Engineer: The target is DNA polymerase-3 subunit gamma/tau from Cytophagales: MKKPVLEEKTTPFDDQLVKITWEAFKSHRISNGATDTEKLVLDRVMEKSGEHNIKILMESPLEASILDKFEADVIQFFRKKLSNTLIQMEREVREPEHKRQLYTSKEKYEYMSEQNPALRELKERLGLDFEY

The starting nanobody, numbered sequentially along its chain, is: QVQLQESGGGLVQAGGSLRLSCAASRSISSLFLMNWYRQPPGMQRELVATIAGESLTYYADSVKGRFTISRDRARNTVYLQMNSLKPEDTGVYYCNAFTLRRSGGVGEEYWGQGTQVTVSS

Structure prediction before any mutation:
Amino acid sequence: MKKPVLEEKTTPFDDQLVKITWEAFKSHRISNGATDTEKLVLDRVMEKSGEHNIKILMESPLEASILDKFEADVIQFFRKKLSNTLIQMEREVREPEHKRQLYTSKEKYEYMSEQNPALRELKERLGLDFEY
Amino acid sequence: QVQLQESGGGLVQAGGSLRLSCAASRSISSLFLMNWYRQPPGMQRELVATIAGESLTYYADSVKGRFTISRDRARNTVYLQMNSLKPEDTGVYYCNAFTLRRSGGVGEEYWGQGTQVTVSS
């Protein structure tokens, strides 16, 4: 036996290569009979996370159950294509549907300002006040 | 078993063009990711370009805008059109592919034997 332990490879990769690799996997599965439920997960964003990981951004626990059925194939594909045997997949489930919440303009502004500095600048330039 | 054979390498002046071919011994259409790698003198092999499916492509930053990867499914051949060549592009160019299971799991990996590209200043 030439390699009783898997060869470790740690080739660096960027977010662009992650996105292209994910699109290749998706394209292959679609051409090979992916179901509508699989396509739901395949349409999710995959991004680089930390030094060696990838992260899929899902919208519900149901999608995690769907992903469980093919996650190993995705990880194997990424590790081979990116020449990095340390790759693991992280999962982030965003807020599931839940009851409606009413937000004041101030609460909405604070939330959006943390995500978009340009909105903060616009408020300052235009002198806007939130009424709620 | 799949065999990959590169051709089209040679000596060219800086600013010139070459077209590399990678011929496969059997159909490698939608089941393979096809890659071009290169190994510059005294350096490690590095990814140059990828083609997947019909038109999904990736290029290393060092070759974007100058190199184009394409596929001819009827001839089971992948091409690398290299324009505006620089001395830094000198190296042995390898064709690479691997089979995929229908599920997307990785099957077998194949490498060609390489073709030399030398760009003189």

Analyst: Every structure and outcome here is predicted, and none is measured.

Engineer: Could you check whether F98M with R102G gives the target a stronger partner than the starting design?

Analyst: No, a weaker one is predicted. Binder F98 in CDR3 lies against target F77, K80 and K81, while methionine reaches only K80. Binder G102 loses arginine's packing on target N32 and the backbone hydrogen bond to R29. Either loss could matter.

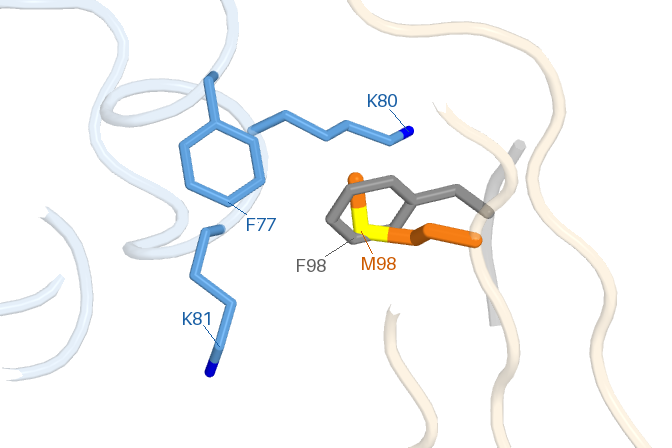
F98M beside target F77, K80 and K81, with the old side chain gray, the new one orange and target residues blue. Throughout, dashed lines are the polar contacts of just the one model drawn; the text goes by what most predictions agree on, which may be fewer bonds.

Engineer: Is it correct to say that A52L with S103G outperforms the starting design?

Analyst: It does in the predictions, and becomes the running best. In CDR2, binder A52 touches only target A24, whereas leucine also reaches I20 and E23. Binder L31 and L33 gain packing too. The broader fit may outweigh binder S103's lost hydrogen bond to target D73, though neither change is isolated.

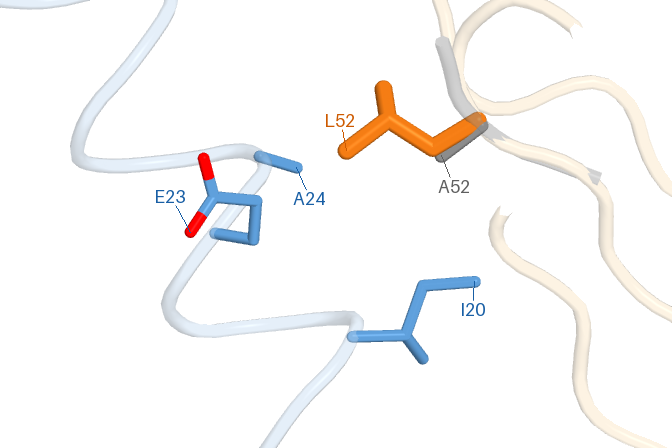
A52L beside target I20, E23 and A24.

Engineer: Is binding diminished with I51L, L52E, L100H and G103N?

Analyst: Yes, predicted binding is diminished, and the pose shifts. Binder E52 puts a negative charge near target E23, probably causing repulsion. Binder H100 hydrogen-bonds to target H28 but gives up leucine's hydrophobic contacts with F25 and F77. Binder L51 and N103 make no steady contact.

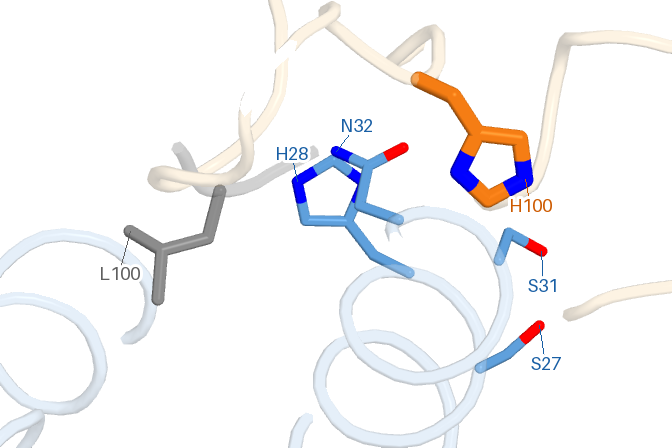
L100H beside target S27, H28, S31 and N32.

Engineer: Are Y58L, L100T, R101S and R102N likely to reinforce the interaction?

Analyst: No, they are expected to undermine it severely, and no reliable pose emerges. Beforehand, binder Y58 covers target Q16, L17 and I20, and binder L100 meets target F25, H28 and F77. Smaller side chains may leave these patches underfilled.

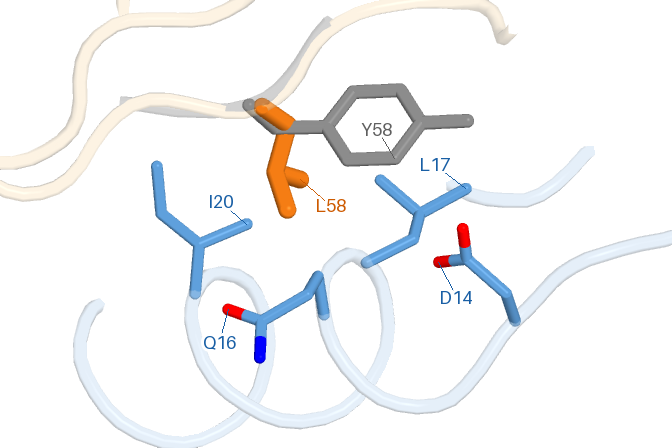
Y58L overlaid on the earlier pose, near target Q16, L17 and I20.

Engineer: Do L31W, T57I, R101I and G105R make a stronger partner?

Analyst: No, a far weaker one is predicted, with no dependable placement. Binder L31 in CDR1 rests on target S27, H28 and S31, where tryptophan may be too bulky. The other replaced residues only graze the target, but their changes could contribute.

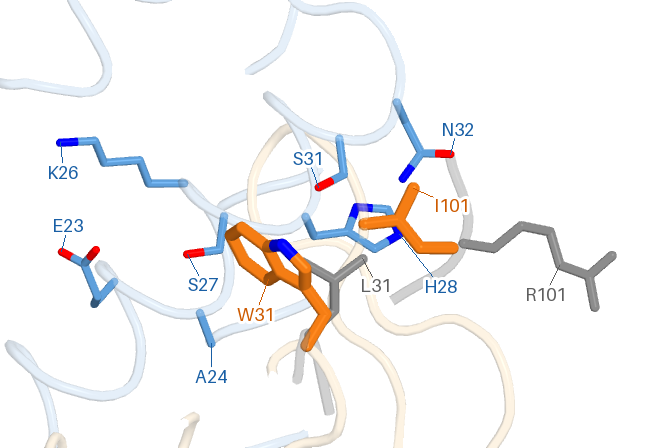
L31W and R101I overlaid on the earlier pose, near target S27, H28 and S31.

Engineer: Does F98L with E109G outperform the running best?

Analyst: No, it is computed to underperform badly, and its pose is uncertain. Glycine cannot form binder E109's salt bridge with target K80, and leucine offers less surface than binder F98 to target F77, K80 and K81. Both changes plausibly loosen the same patch.

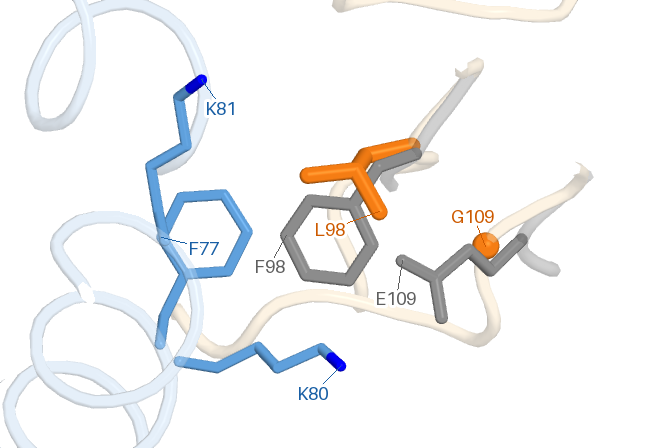
F98L and E109G overlaid on the earlier pose, near target F77, K80 and K81.

Engineer: Is binding diminished with L100I and G104A?

Analyst: Yes, modelled binding falls. Binder I100 still contacts target F25, H28 and F77 but loses the backbone hydrogen bond to H28, and binder A104 finds no steady contact. Target K80 also loses its packing with binder V106 and its salt bridge with E109, suggesting that small changes spread along the loop.

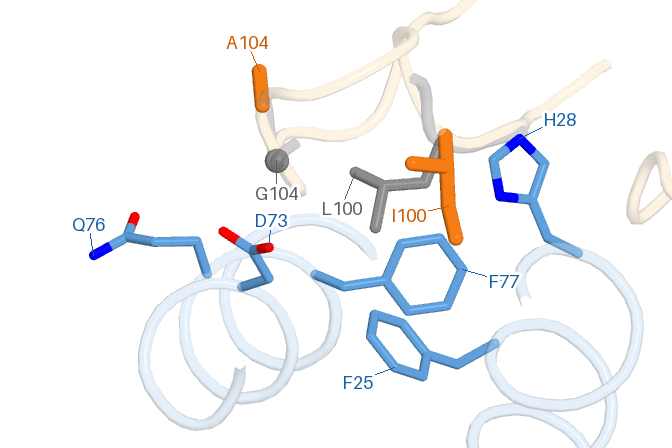
L100I and G104A beside target F25, H28, D73 and F77.

Engineer: Is Y58L with V106I likely to reinforce the interaction?

Analyst: No, it is predicted to undermine it greatly, leaving no trustworthy pose. Y58L recurs from an earlier setback, so the broad tyrosine ring may matter against target Q16, L17 and I20. However, binder V106 touches target K80, and enlarging it could also cost something.

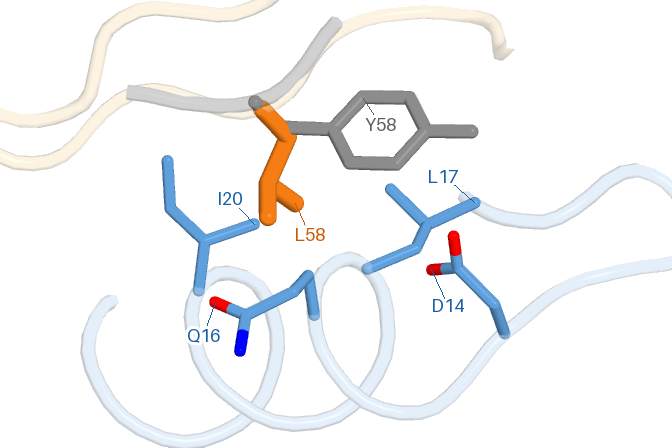
Y58L overlaid on the earlier pose, near target D14, Q16, L17 and I20.

Engineer: Could you check whether G104D with E109Y gives a stronger partner?

Analyst: A much weaker one is predicted, and its placement is unresolved. Tyrosine lacks the charge that pairs binder E109 with target K80. Binder G104 sits close to target D73, so an aspartate there might add repulsion.

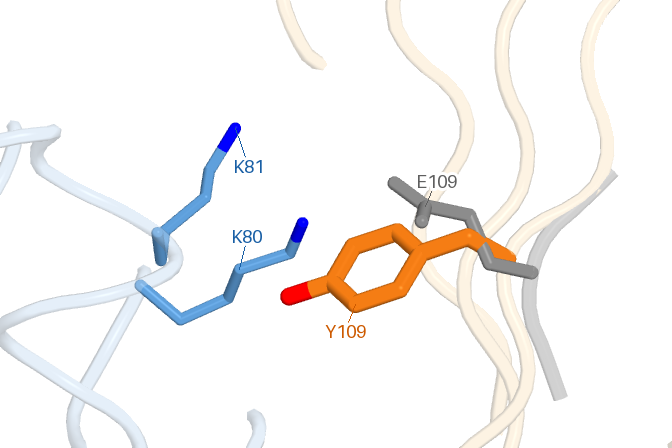
E109Y overlaid on the earlier pose, near target K80 and K81.

Engineer: Is it fair to say that Y58I, F98L, L100Q and R101V together outperform the running best?

Analyst: No, predicted binding falls far below it, without a reliable pose. The binder loses aromatic rings facing target I20 and F77, and puts polar glutamine where leucine meets target F25 and F77. Poorer hydrophobic packing is a plausible cause.

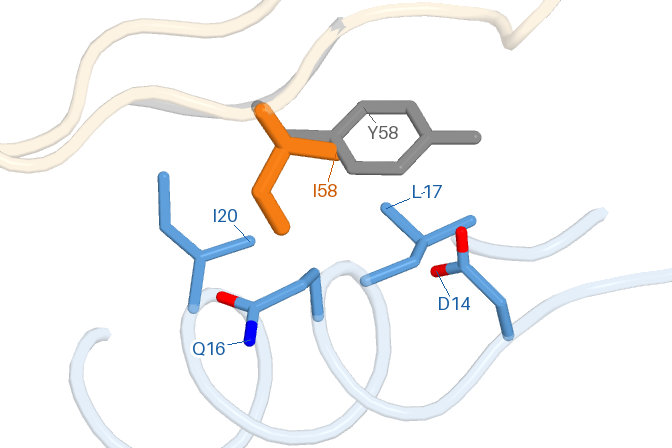
Y58I overlaid on the earlier pose, near target Q16, L17 and I20.

Engineer: Is binding diminished with L33I, L100F, R102K and G103L?

Analyst: Yes, sharply, in the prediction. Binder I33 keeps target A24, F77 and K81, and binder F100 keeps leucine's contacts while adding target D73. Binder K102 loses a hydrogen bond to the backbone of target N32, and binder L103 has no steady contact. These modest differences don't explain so large a drop.

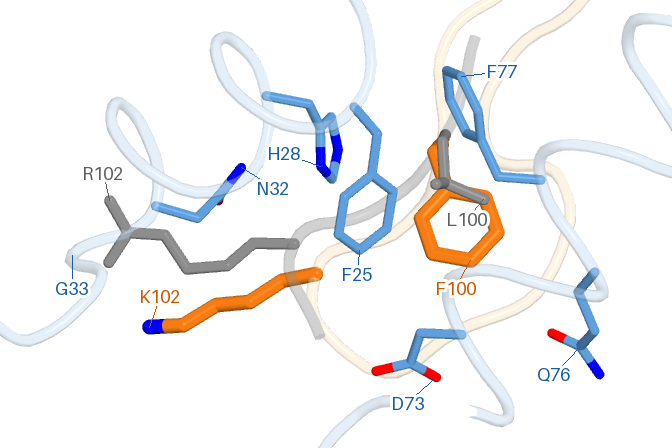
L100F and R102K beside target F25, H28, N32, D73 and F77.

Engineer: Are F98I and R101L likely to reinforce the interaction?

Analyst: No, a large loss is expected, and the new contacts are uncertain. Binder R101 only brushes target H28, while binder F98 rests on target F77, K80 and K81. Isoleucine, branched near the backbone, may fit that surface poorly.

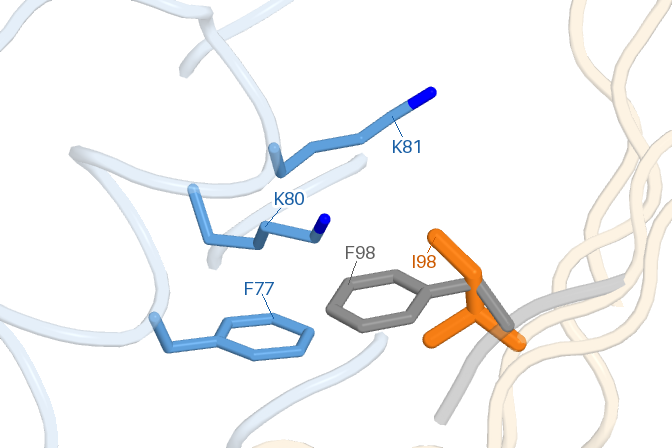
F98I overlaid on the earlier pose, near target F77, K80 and K81.

Engineer: Do L31N, L33Q, T50S and L52F give the target a stronger partner?

Analyst: No, a far weaker one is computed, with no convincing pose. Polar amides replace binder L31 and L33, which cover target residues including A24, H28 and F77. Serine also lacks the methyl of binder T50, which touches target I20. Lost hydrophobic surface may be responsible, and L52F can't be judged separately.

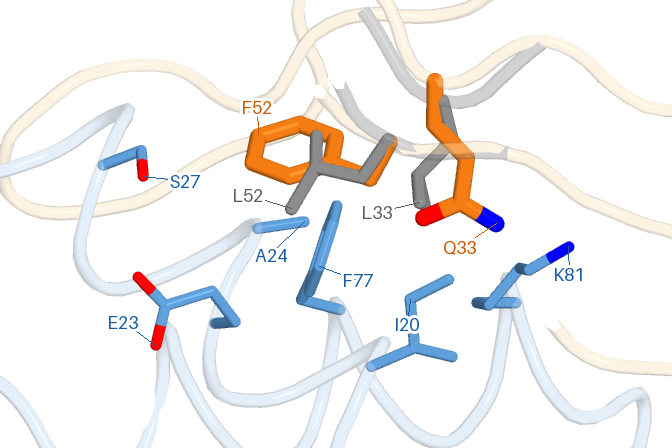
L33Q and L52F overlaid on the earlier pose, near target I20, A24, F77 and K81.

Engineer: Does L52F with F98M outperform the running best?

Analyst: Yes, it is predicted to bind better, and both changes carry forward. Binder F52 keeps target I20, E23 and A24 and extends along the helix to S27. Binder M98 holds target F77 and K81 but lets go of K80. The ring's reach may supply the gain, though this round doesn't isolate it.

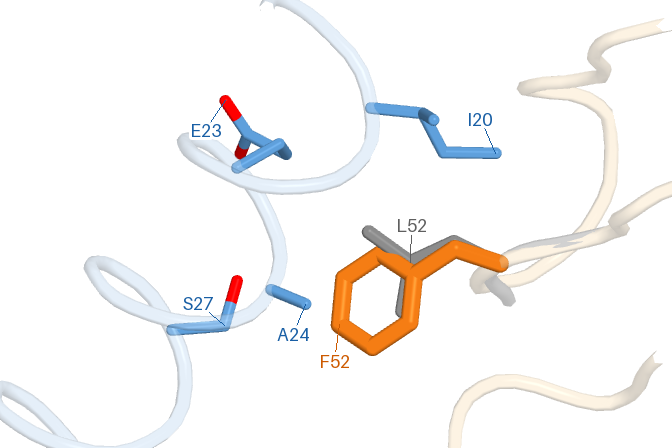
L52F beside target I20, E23, A24 and S27.

Engineer: Is binding diminished with L56I and V106S?

Analyst: Yes, predicted binding is greatly diminished. Binder V106 packs against target Q76, F77 and K80, whereas the small, polar serine only skims Q76 and K80. Binder I56 retains target I20 and E23, but binder T57 and K64 lose their respective bonds to target Q16 and D14. Both regions may contribute.

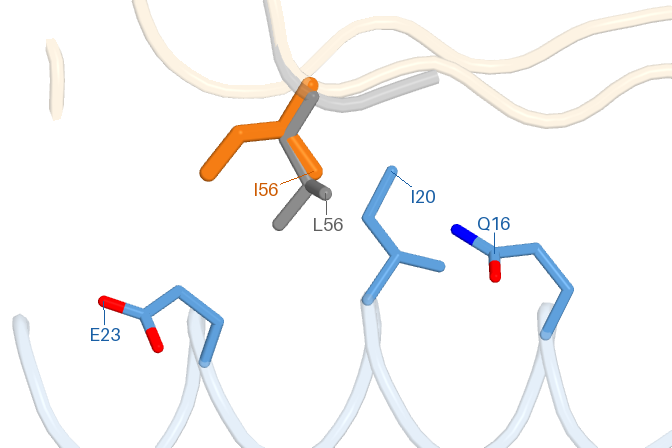
L56I beside target Q16, I20 and E23.

Engineer: Is L56I likely to reinforce the interaction when paired with R101L?

Analyst: No, the pair is expected to undermine it. Binder L101 gains a backbone hydrogen bond to target H28, but binder I56, T50 and F52 all lose target I20. Isoleucine's different branching may unsettle CDR2.

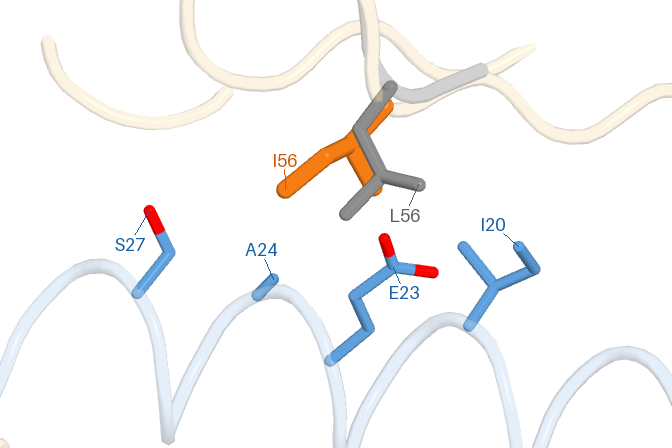
L56I beside target I20, E23, A24 and S27.

Engineer: Could you check whether F32T, R101L, R102G and G107A make a stronger partner?

Analyst: Yes, a stronger one is predicted, and it becomes the running best. Binder A107 adds packing on target F77, and binder G102 makes a backbone hydrogen bond to target H28 as binder L100 loses its own. Against target K80, binder E109 gains packing and V106 loses it. Binder T32 and L101 make little or no contact. No single change can take the credit.

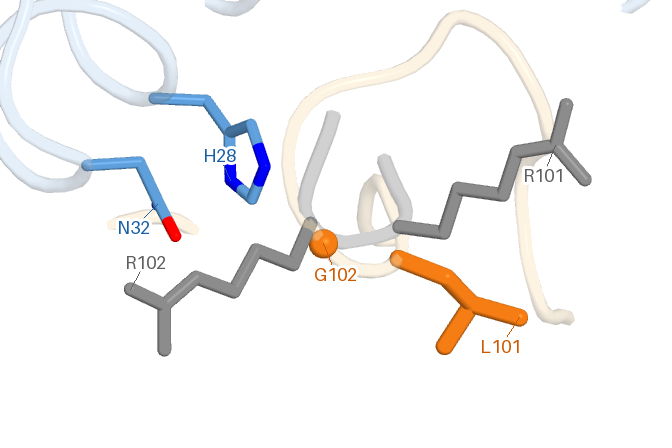
R102G and R101L beside target H28 and N32.

Engineer: Which design is best overall?

Analyst: That one, predicted to bind far better than the start. It carries F32T, A52F, F98M, R101L, R102G, S103G and G107A: QVQLQESGGGLVQAGGSLRLSCAASRSISSLTLMNWYRQPPGMQRELVATIFGESLTYYADSVKGRFTISRDRARNTVYLQMNSLKPEDTGVYYCNAMTLLGGGGVAEEYWGQGTQVTVSS

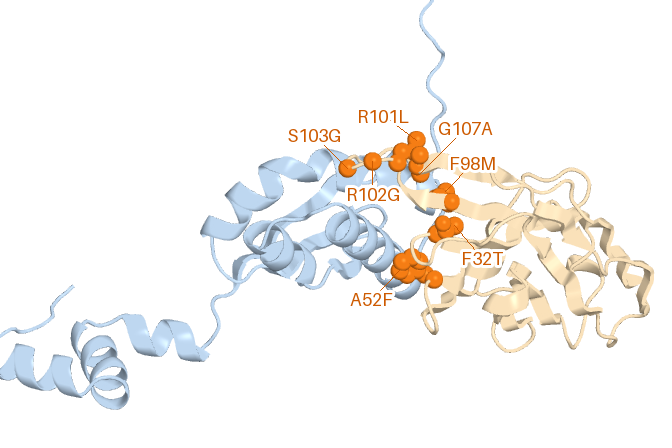
The final complex, with the target pale blue, the binder pale orange and side chains that differ from the start as orange spheres.

Engineer: What does this target want from a binder?

Analyst: The predictions favor hydrophobic cover on its helices. On the target stretch from Q16 to S27, that means a large nonpolar residue at binder position 52, leucine at 56 and tyrosine at 58. Around target H28 and F77, they favor binder leucines at 31, 33 and 100, methionine or phenylalanine at 98, valine at 106 and alanine at 107, with glycines at 102 and 103 making backbone hydrogen bonds. The target's lysines take polar partners: binder E109 for target K80, and binder N35 and T50 for target K81.

They disfavor acids near target E23 or D73, polar replacements for the binder's packing residues, and loss of its E109 charge. Even leucine-to-isoleucine swaps at the interface accompany predicted losses. These are inferences from grouped changes, and context matters: F98M and R102G lose together on the starting design, yet both belong to the best one.